Antibody substitutions at the surface of ribonuclease P protein component 4

An aspartate in an acidic loop marks one side of the site studied here on ribonuclease P protein component 4 from Halobacterium salinarum. Beside it lie a second loop and a set of arginine-rich strands.

The target sequence is: MASIAAERIDRLHTLARAAARTGDDDRAREYVRLARRLAERNRLTLPPAFRRFTCDDCDAVLVPGRNARVRTRSGHVVVTCDCGTHARYPYTG

The starting antibody Fv is: VH: EVQLVQSGAEVKKPGASVKVSCKASGYTSTNIAMHWVRQAPGQGLEWIGGIIPLNGKTKYRQKFQGRVTMTADTSTSTVYMELSSLRSEDTAVYYCARLGRDPETNEVQIGLEVWGQGTLVTVSS VL: DVQVTQSPSSLSASVGDRVTITCRSSQSNDSGNSYFYISWYLHKPGKAPQLLIYEESNRASGVPDRFSGSGSGTDFTLTISSLQPEDFATYYCMQHSSGRLTFGQGTKVEIK

Predicted complex (target, then binder):
Amino acid sequence: MASIAAERIDRLHTLARAAARTGDDDRAREYVRLARRLAERNRLTLPPAFRRFTCDDCDAVLVPGRNARVRTRSGHVVVTCDCGTHARYPYTG
Amino acid sequence: EVQLVQSGAEVKKPGASVKVSCKASGYTSTNIAMHWVRQAPGQGLEWIGGIIPLNGKTKYRQKFQGRVTMTADTSTSTVYMELSSLRSEDTAVYYCARLGRDPETNEVQIGLEVWGQGTLVTVSS
Amino acid sequence: DVQVTQSPSSLSASVGDRVTITCRSSQSNDSGNSYFYISWYLHKPGKAPQLLIYEESNRASGVPDRFSGSGSGTDFTLTISSLQPEDFATYYCMQHSSGRLTFGQGTKVEIK
């Protein structure tokens, strides 16, 4: 059922953030990759918070001030990963 | 301070392949993308592609898709670019390059600040 | 795919001149959730390119303050306030869109 997979994705996201907070970036990326595979297998869209603060290219959990930066420009937020991947989001998020 | 040291010049015949290495020294993060840029004689700078060493993810300019393969060996801090089915117009100096970082804040700076010395690849018919 | 076009393709100038080079992008850097950055490079034959300006207006470390960058949207400029003998070179703008890069065709600055 989609709700079971969605709960597992949420748990993986929580685990990823916890790993990133302790500097275990390899583990954090592994949880992100697992969550993405689960979403793909179940045809689920990843939650906005997951997409905004994980890197599409290197699978990092984005931690502003450590491996990513967040800047405001012209009513938007620009999130830039250390790998160079970036995205722009409106403030309303 | 990060330095990029590339392998030496190569002379190849049309149809062959070339593999250029780029070794990083000094402190570096393996998730920062490494890019390859070339300049043929009398031409401008041309981006070929990039690789994130940590996970091997690549992005190639469409023109090179199918002919270029980029790989990384994080244990030796080395990335490689292999270009196959060489033609005379592939004669160029090939550079590896990496994004800069602010030395005080360690934040990424979106500009290719660190460059290898270049590798001349000559394809003679 | 964001394309960038430089103007002019070449110019002749004397030491002390103010030089302005423009870079025009095919898309605005405010379009949708996408964003791209503009950087500027100096390139001399036989040497690796040198970063001058990153993220439109920030001078790279060690770059003299006669170099400045500006612009947003689709129009970006590099200005050299007082050209020096070592500044005769080819200049490139480059866009960076999440790991995909595109160089302009270059602007050759020659001694008059």

Each chain is numbered sequentially. Antibody residues carry HC (heavy chain) or LC (light chain), and unprefixed residues belong to the target. Initially, HC K57 and HC K59 pair with that aspartate, D57, HC R101 pairs with D82, and LC Y35 and LC Y37 lie against the strands around H86. All structures are modelled, so every effect on binding is a prediction rather than a measurement. Each mutant is compared with the template, the best design so far, and its substitutions are carried forward only if it ranks better.

1. HC V108→Y ranks far worse than the starting template. Like valine, the tyrosine in CDR-H3 rests against D82 and hydrogen-bonds to R69 through its backbone. However, the salt bridge from HC R101 to D82 disappears, as does the contact of HC I52 with C58. The larger ring may disturb its neighbours at a cost that new contacts elsewhere do not repay.

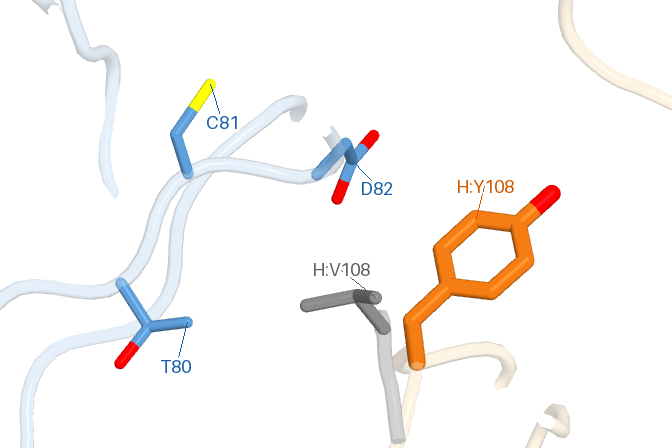
HC V108→Y beside T80, C81 and D82, with the old side chain gray, the new one orange and target residues blue. The close-ups each come from a single predicted structure, whose polar contacts are dashed; the discussion ignores those that don't recur across predictions.

2. With HC K59→N, computed binding goes down. The CDR-H2 lysine forms a salt bridge with D57, whereas the shorter, neutral asparagine finds no lasting partner. Reach and positive charge both appear useful beside this acidic loop.

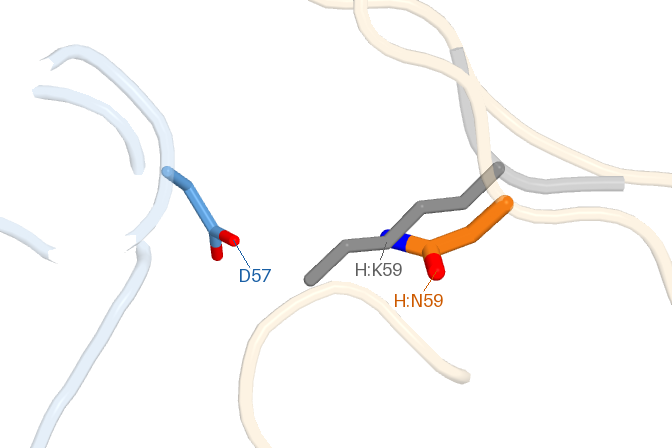
HC K59→N near D57.

3. HC K57→Y/HC R101→H/HC V108→Y/LC D30→Q is inferior by the score, and the antibody shifts on the target. HC Y57 gives up the D57 salt bridge and meets C83, while HC H101 loses D82 and LC Q30 loses R88. HC Y108 settles against T80 and H86. Losing charge pairs at both loops is a plausible cause, although no substitution can be blamed individually.

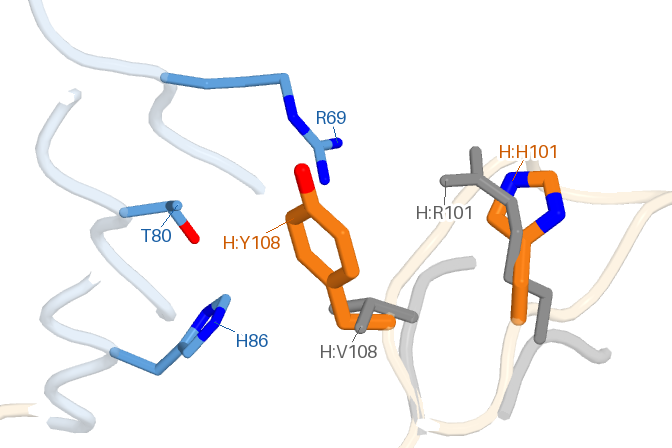
HC V108→Y/HC R101→H with R69, T80 and H86, the old antibody overlaid on the new pose.

4. HC A33→Y ranks level with the template. Alanine at this CDR-H1 position only grazes C83, whereas tyrosine hydrogen-bonds to D57 and makes a main-chain bond with C83. Backbone bonds from LC D30 and LC S31 to R88 are lost, however, which may offset the gain.

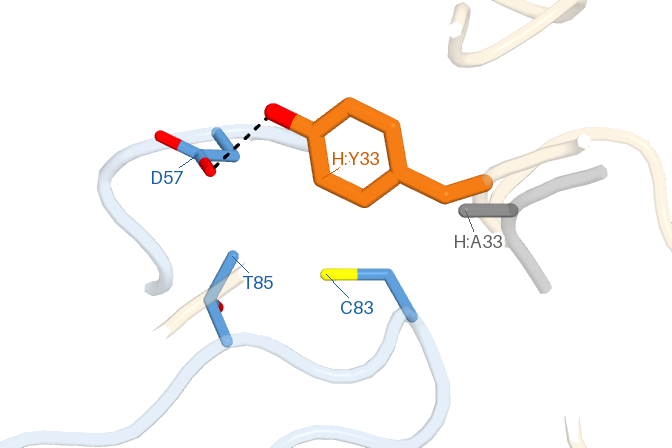
HC A33→Y with D57, C83 and T85.

5. For HC I32→N/HC L54→D/LC Y35→H/LC H96→T, computed binding goes down. HC D54 gains salt bridges with R29 and R33 but approaches the like-charged D26. LC H35 preserves the tyrosine's packing without its hydrogen bond to R73, LC T96 loses contact with G84, and HC position 32 stays peripheral. Repulsion or the lost strand contacts could be responsible, but their effects cannot be separated.

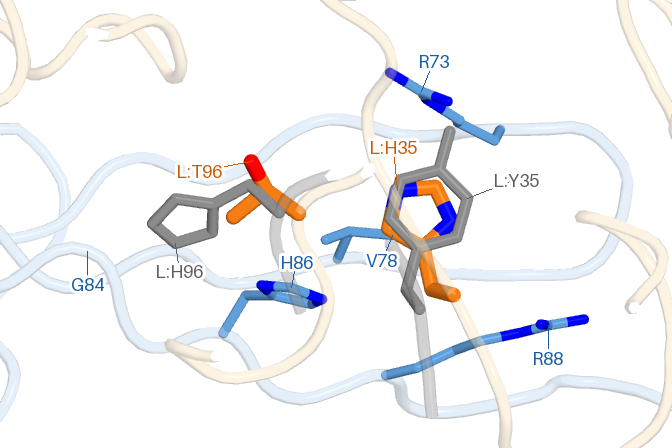
LC Y35→H/LC H96→T among R73, V78, G84, H86 and R88.

6. HC E107→Y leaves computed binding essentially unchanged. The CDR-H3 glutamate pairs with R71, while tyrosine instead lies against G65, A68 and R69 and hydrogen-bonds to the G65 backbone. The salt bridge therefore seems replaceable, perhaps because the new packing compensates.

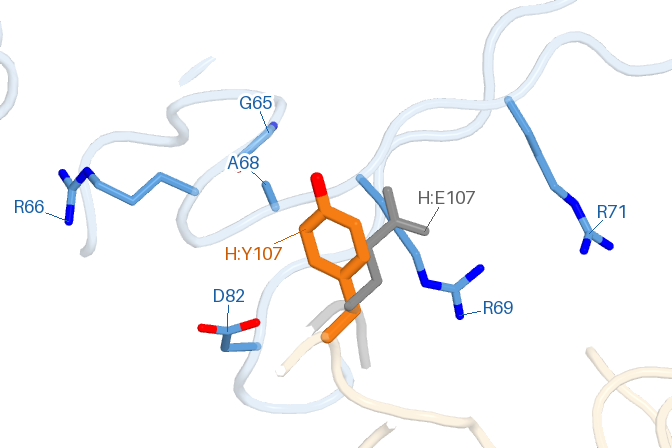
HC E107→Y with G65, A68, R69 and R71.

7. LC N29→L is about equal to the template by the score. Asparagine in CDR-L1 scarcely reaches R88, whereas leucine leans on R73, and neighbouring LC D30 gains a salt bridge to that arginine. LC H96 meanwhile loses G84, and the added contacts bring no net advantage.

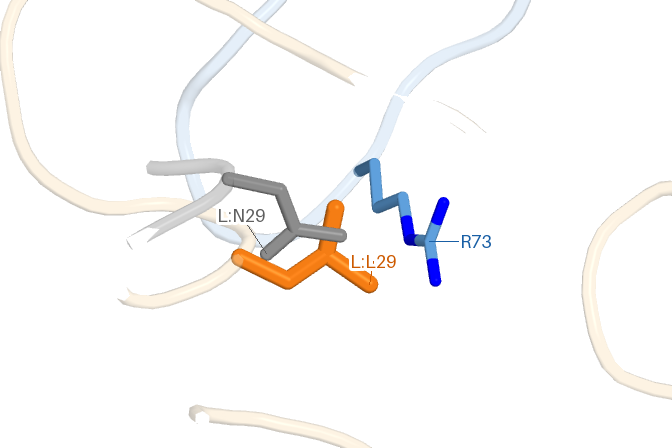
LC N29→L beside R73.

8. HC N106→R makes little difference to the ranking. The CDR-H3 asparagine only brushes D82, and arginine makes no persistent contact. A positive charge near an acidic loop apparently offers little unless it is placed to pair.

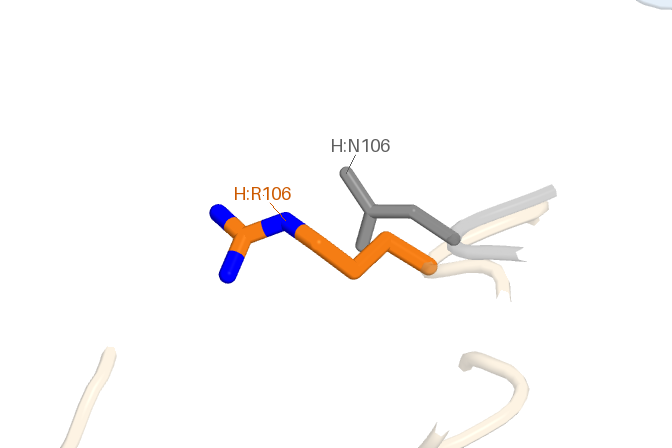
HC N106→R, with no target residue close enough to draw.

9. LC D30→Y ranks slightly better and becomes the template. The aspartate's backbone bond to R88 is lost, along with that of LC S31, and tyrosine hardly touches the target. LC N33, however, gains a hydrogen bond to the R88 backbone. The small benefit may reflect a rearrangement of CDR-L1, since the ring's own contacts do not explain it.

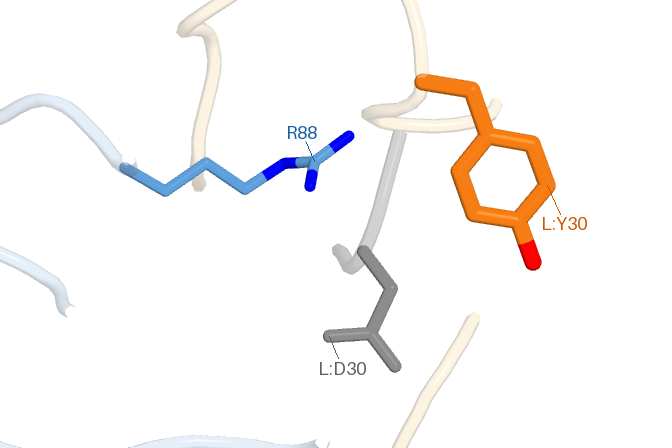
LC D30→Y near R88, the old antibody overlaid on the new pose.

10. With HC A33→R/LC S34→T/LC F36→V/LC H96→D, computed binding goes up, and all four substitutions enter the template. HC R33 forms a salt bridge with D57, a hydrogen bond with T85 and a main-chain bond with C83. LC T34 loses a backbone bond to R88, LC V36 makes no stable contact, and LC D96 keeps H86 but releases G84. The long, cationic arginine looks the likeliest contributor, though this mutant does not isolate it.

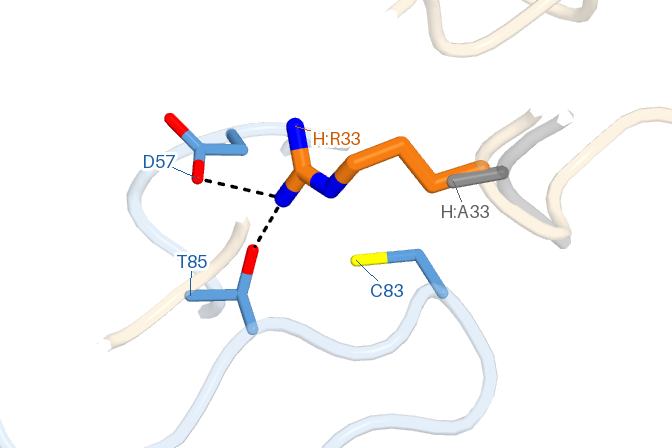
HC A33→R with D57, C83 and T85.

11. HC N31→D ranks about the same as the new template. Asparagine sits at the fringe of R29, D82 and C83, and aspartate brings a negative charge close to D82. Any repulsion seems mild, or is balanced by accompanying changes in the CDR-L1 contacts.

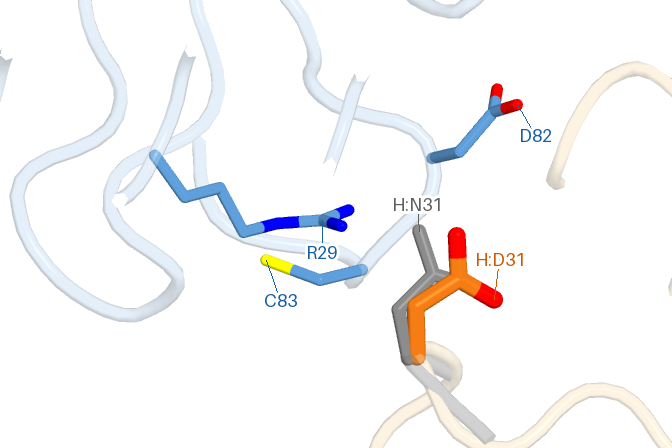
HC N31→D near R29, D82 and C83.

12. The reversion HC R33→A is inferior by the score. Alanine retains the main-chain bond with C83 but loses the D57 salt bridge and the T85 hydrogen bond, and HC K57 loses its bond to the D56 backbone. This isolates the value of the arginine side chain. Since tyrosine here also reaches D57 without improving the earlier template, positive charge is probably what matters.

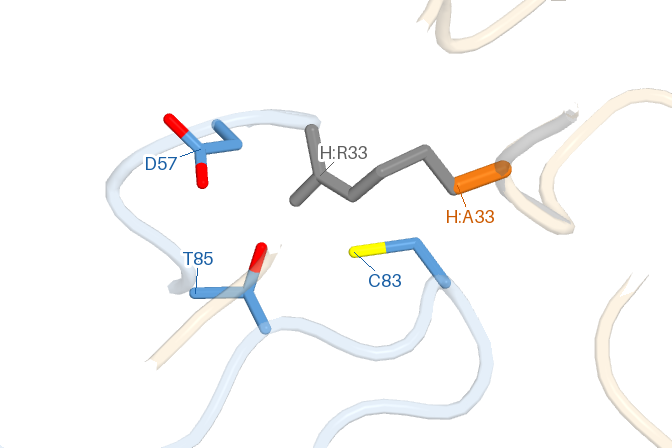
HC R33→A with D57, C83 and T85.

13. After LC T34→Y, computed binding holds steady. Threonine makes only glancing contact with R88, and tyrosine hydrogen-bonds to it through the backbone, while LC Y30 loses its equivalent bond. The new ring finds no partner, suggesting that side-chain size counts for little here.

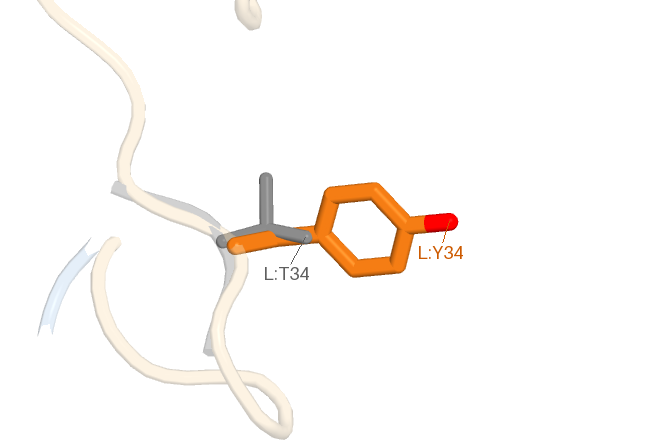
LC T34→Y, with no target residue close enough to draw.

14. LC Y30→P is slightly superior by the score and is carried forward. In the template, tyrosine contacts S74 and its backbone bonds to R88. Proline gives up these interactions, but LC T34 gains a backbone bond to R88. Proline restricts the main chain and may favor a useful CDR-L1 shape, although the contacts alone do not establish this.

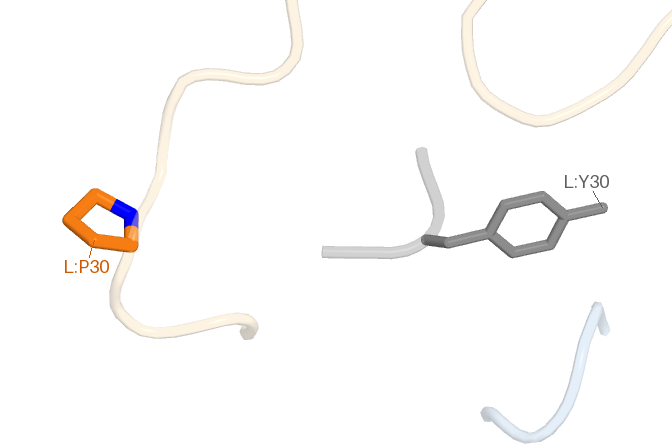
LC Y30→P, the old antibody overlaid on the new pose, with no target residue close enough to draw.

15. HC L54→I/LC G32→S/LC N33→S/LC T34→S ranks worse. The serines all preserve backbone bonds to R88, but LC S33 lacks the asparagine's additional bond to the R88 backbone and its packing against Y89. HC I54 largely withdraws from R29, and HC R101 loses its salt bridge with D82. Any of these losses could contribute.

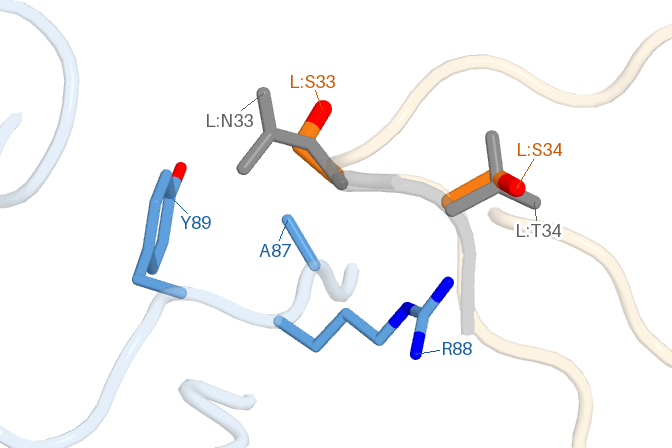
LC N33→S/LC T34→S alongside A87, R88 and Y89.

16. Computed binding goes down with LC Y37→T. Threonine still touches H86 but lacks the tyrosine's hydrogen bonds to R69 and T80, presumably because its hydroxyl cannot reach them. The salt bridges from HC R101 to D82 and from LC E56 to R73 also vanish, suggesting that the tyrosine helps seat both chains.

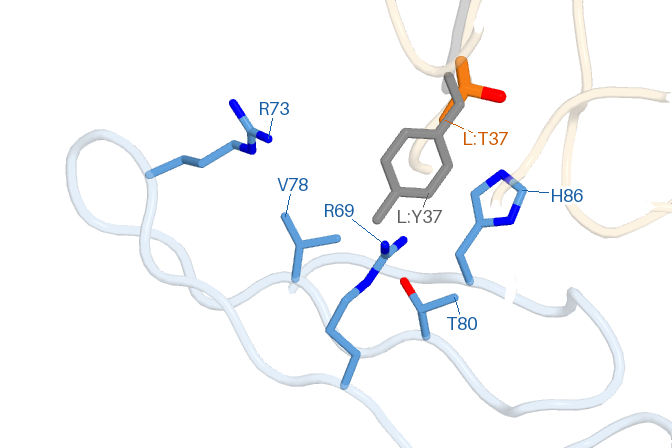
LC Y37→T among R69, R73, V78, T80 and H86.

The best design overall is mutant 14, which carries HC A33→R/LC D30→P/LC S34→T/LC F36→V/LC H96→D. It ranks far better than the starting antibody, and its interface is predicted with confidence.

Its sequence is: VH: EVQLVQSGAEVKKPGASVKVSCKASGYTSTNIRMHWVRQAPGQGLEWIGGIIPLNGKTKYRQKFQGRVTMTADTSTSTVYMELSSLRSEDTAVYYCARLGRDPETNEVQIGLEVWGQGTLVTVSS VL: DVQVTQSPSSLSASVGDRVTITCRSSQSNPSGNTYVYISWYLHKPGKAPQLLIYEESNRASGVPDRFSGSGSGTDFTLTISSLQPEDFATYYCMQDSSGRLTFGQGTKVEIK

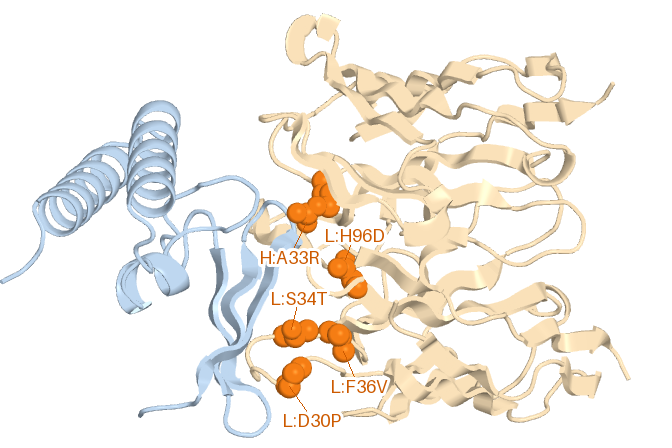
The final complex, with the target pale blue, the antibody pale orange and side chains that differ from the start as orange spheres.

Against the acidic loops, the predictions favor long, positively charged side chains. HC R33, HC K57 and HC K59 converge on D57, with single substitutions supporting HC R33 and HC K59 directly. HC R101 pairs with D82, a bridge missing from several inferior mutants but never tested alone. Nearby, compact HC V108 is preferred to tyrosine, while HC I52, HC L54 and HC I110 supply nonpolar packing.

Along the strands, the predictions favor tyrosines that both pack and hydrogen-bond, clearly at LC Y37 and more tentatively at LC Y35, with LC E55 and LC E56 opposite R69 and R73. CDR-L1 meets R88 largely through its backbone, and LC P30 is modestly preferred despite making no lasting contact. The changes to avoid are removing positive charge around D57, placing a bulky ring at HC position 108 and shortening LC Y37. Added contacts at the rim do not by themselves improve predicted binding.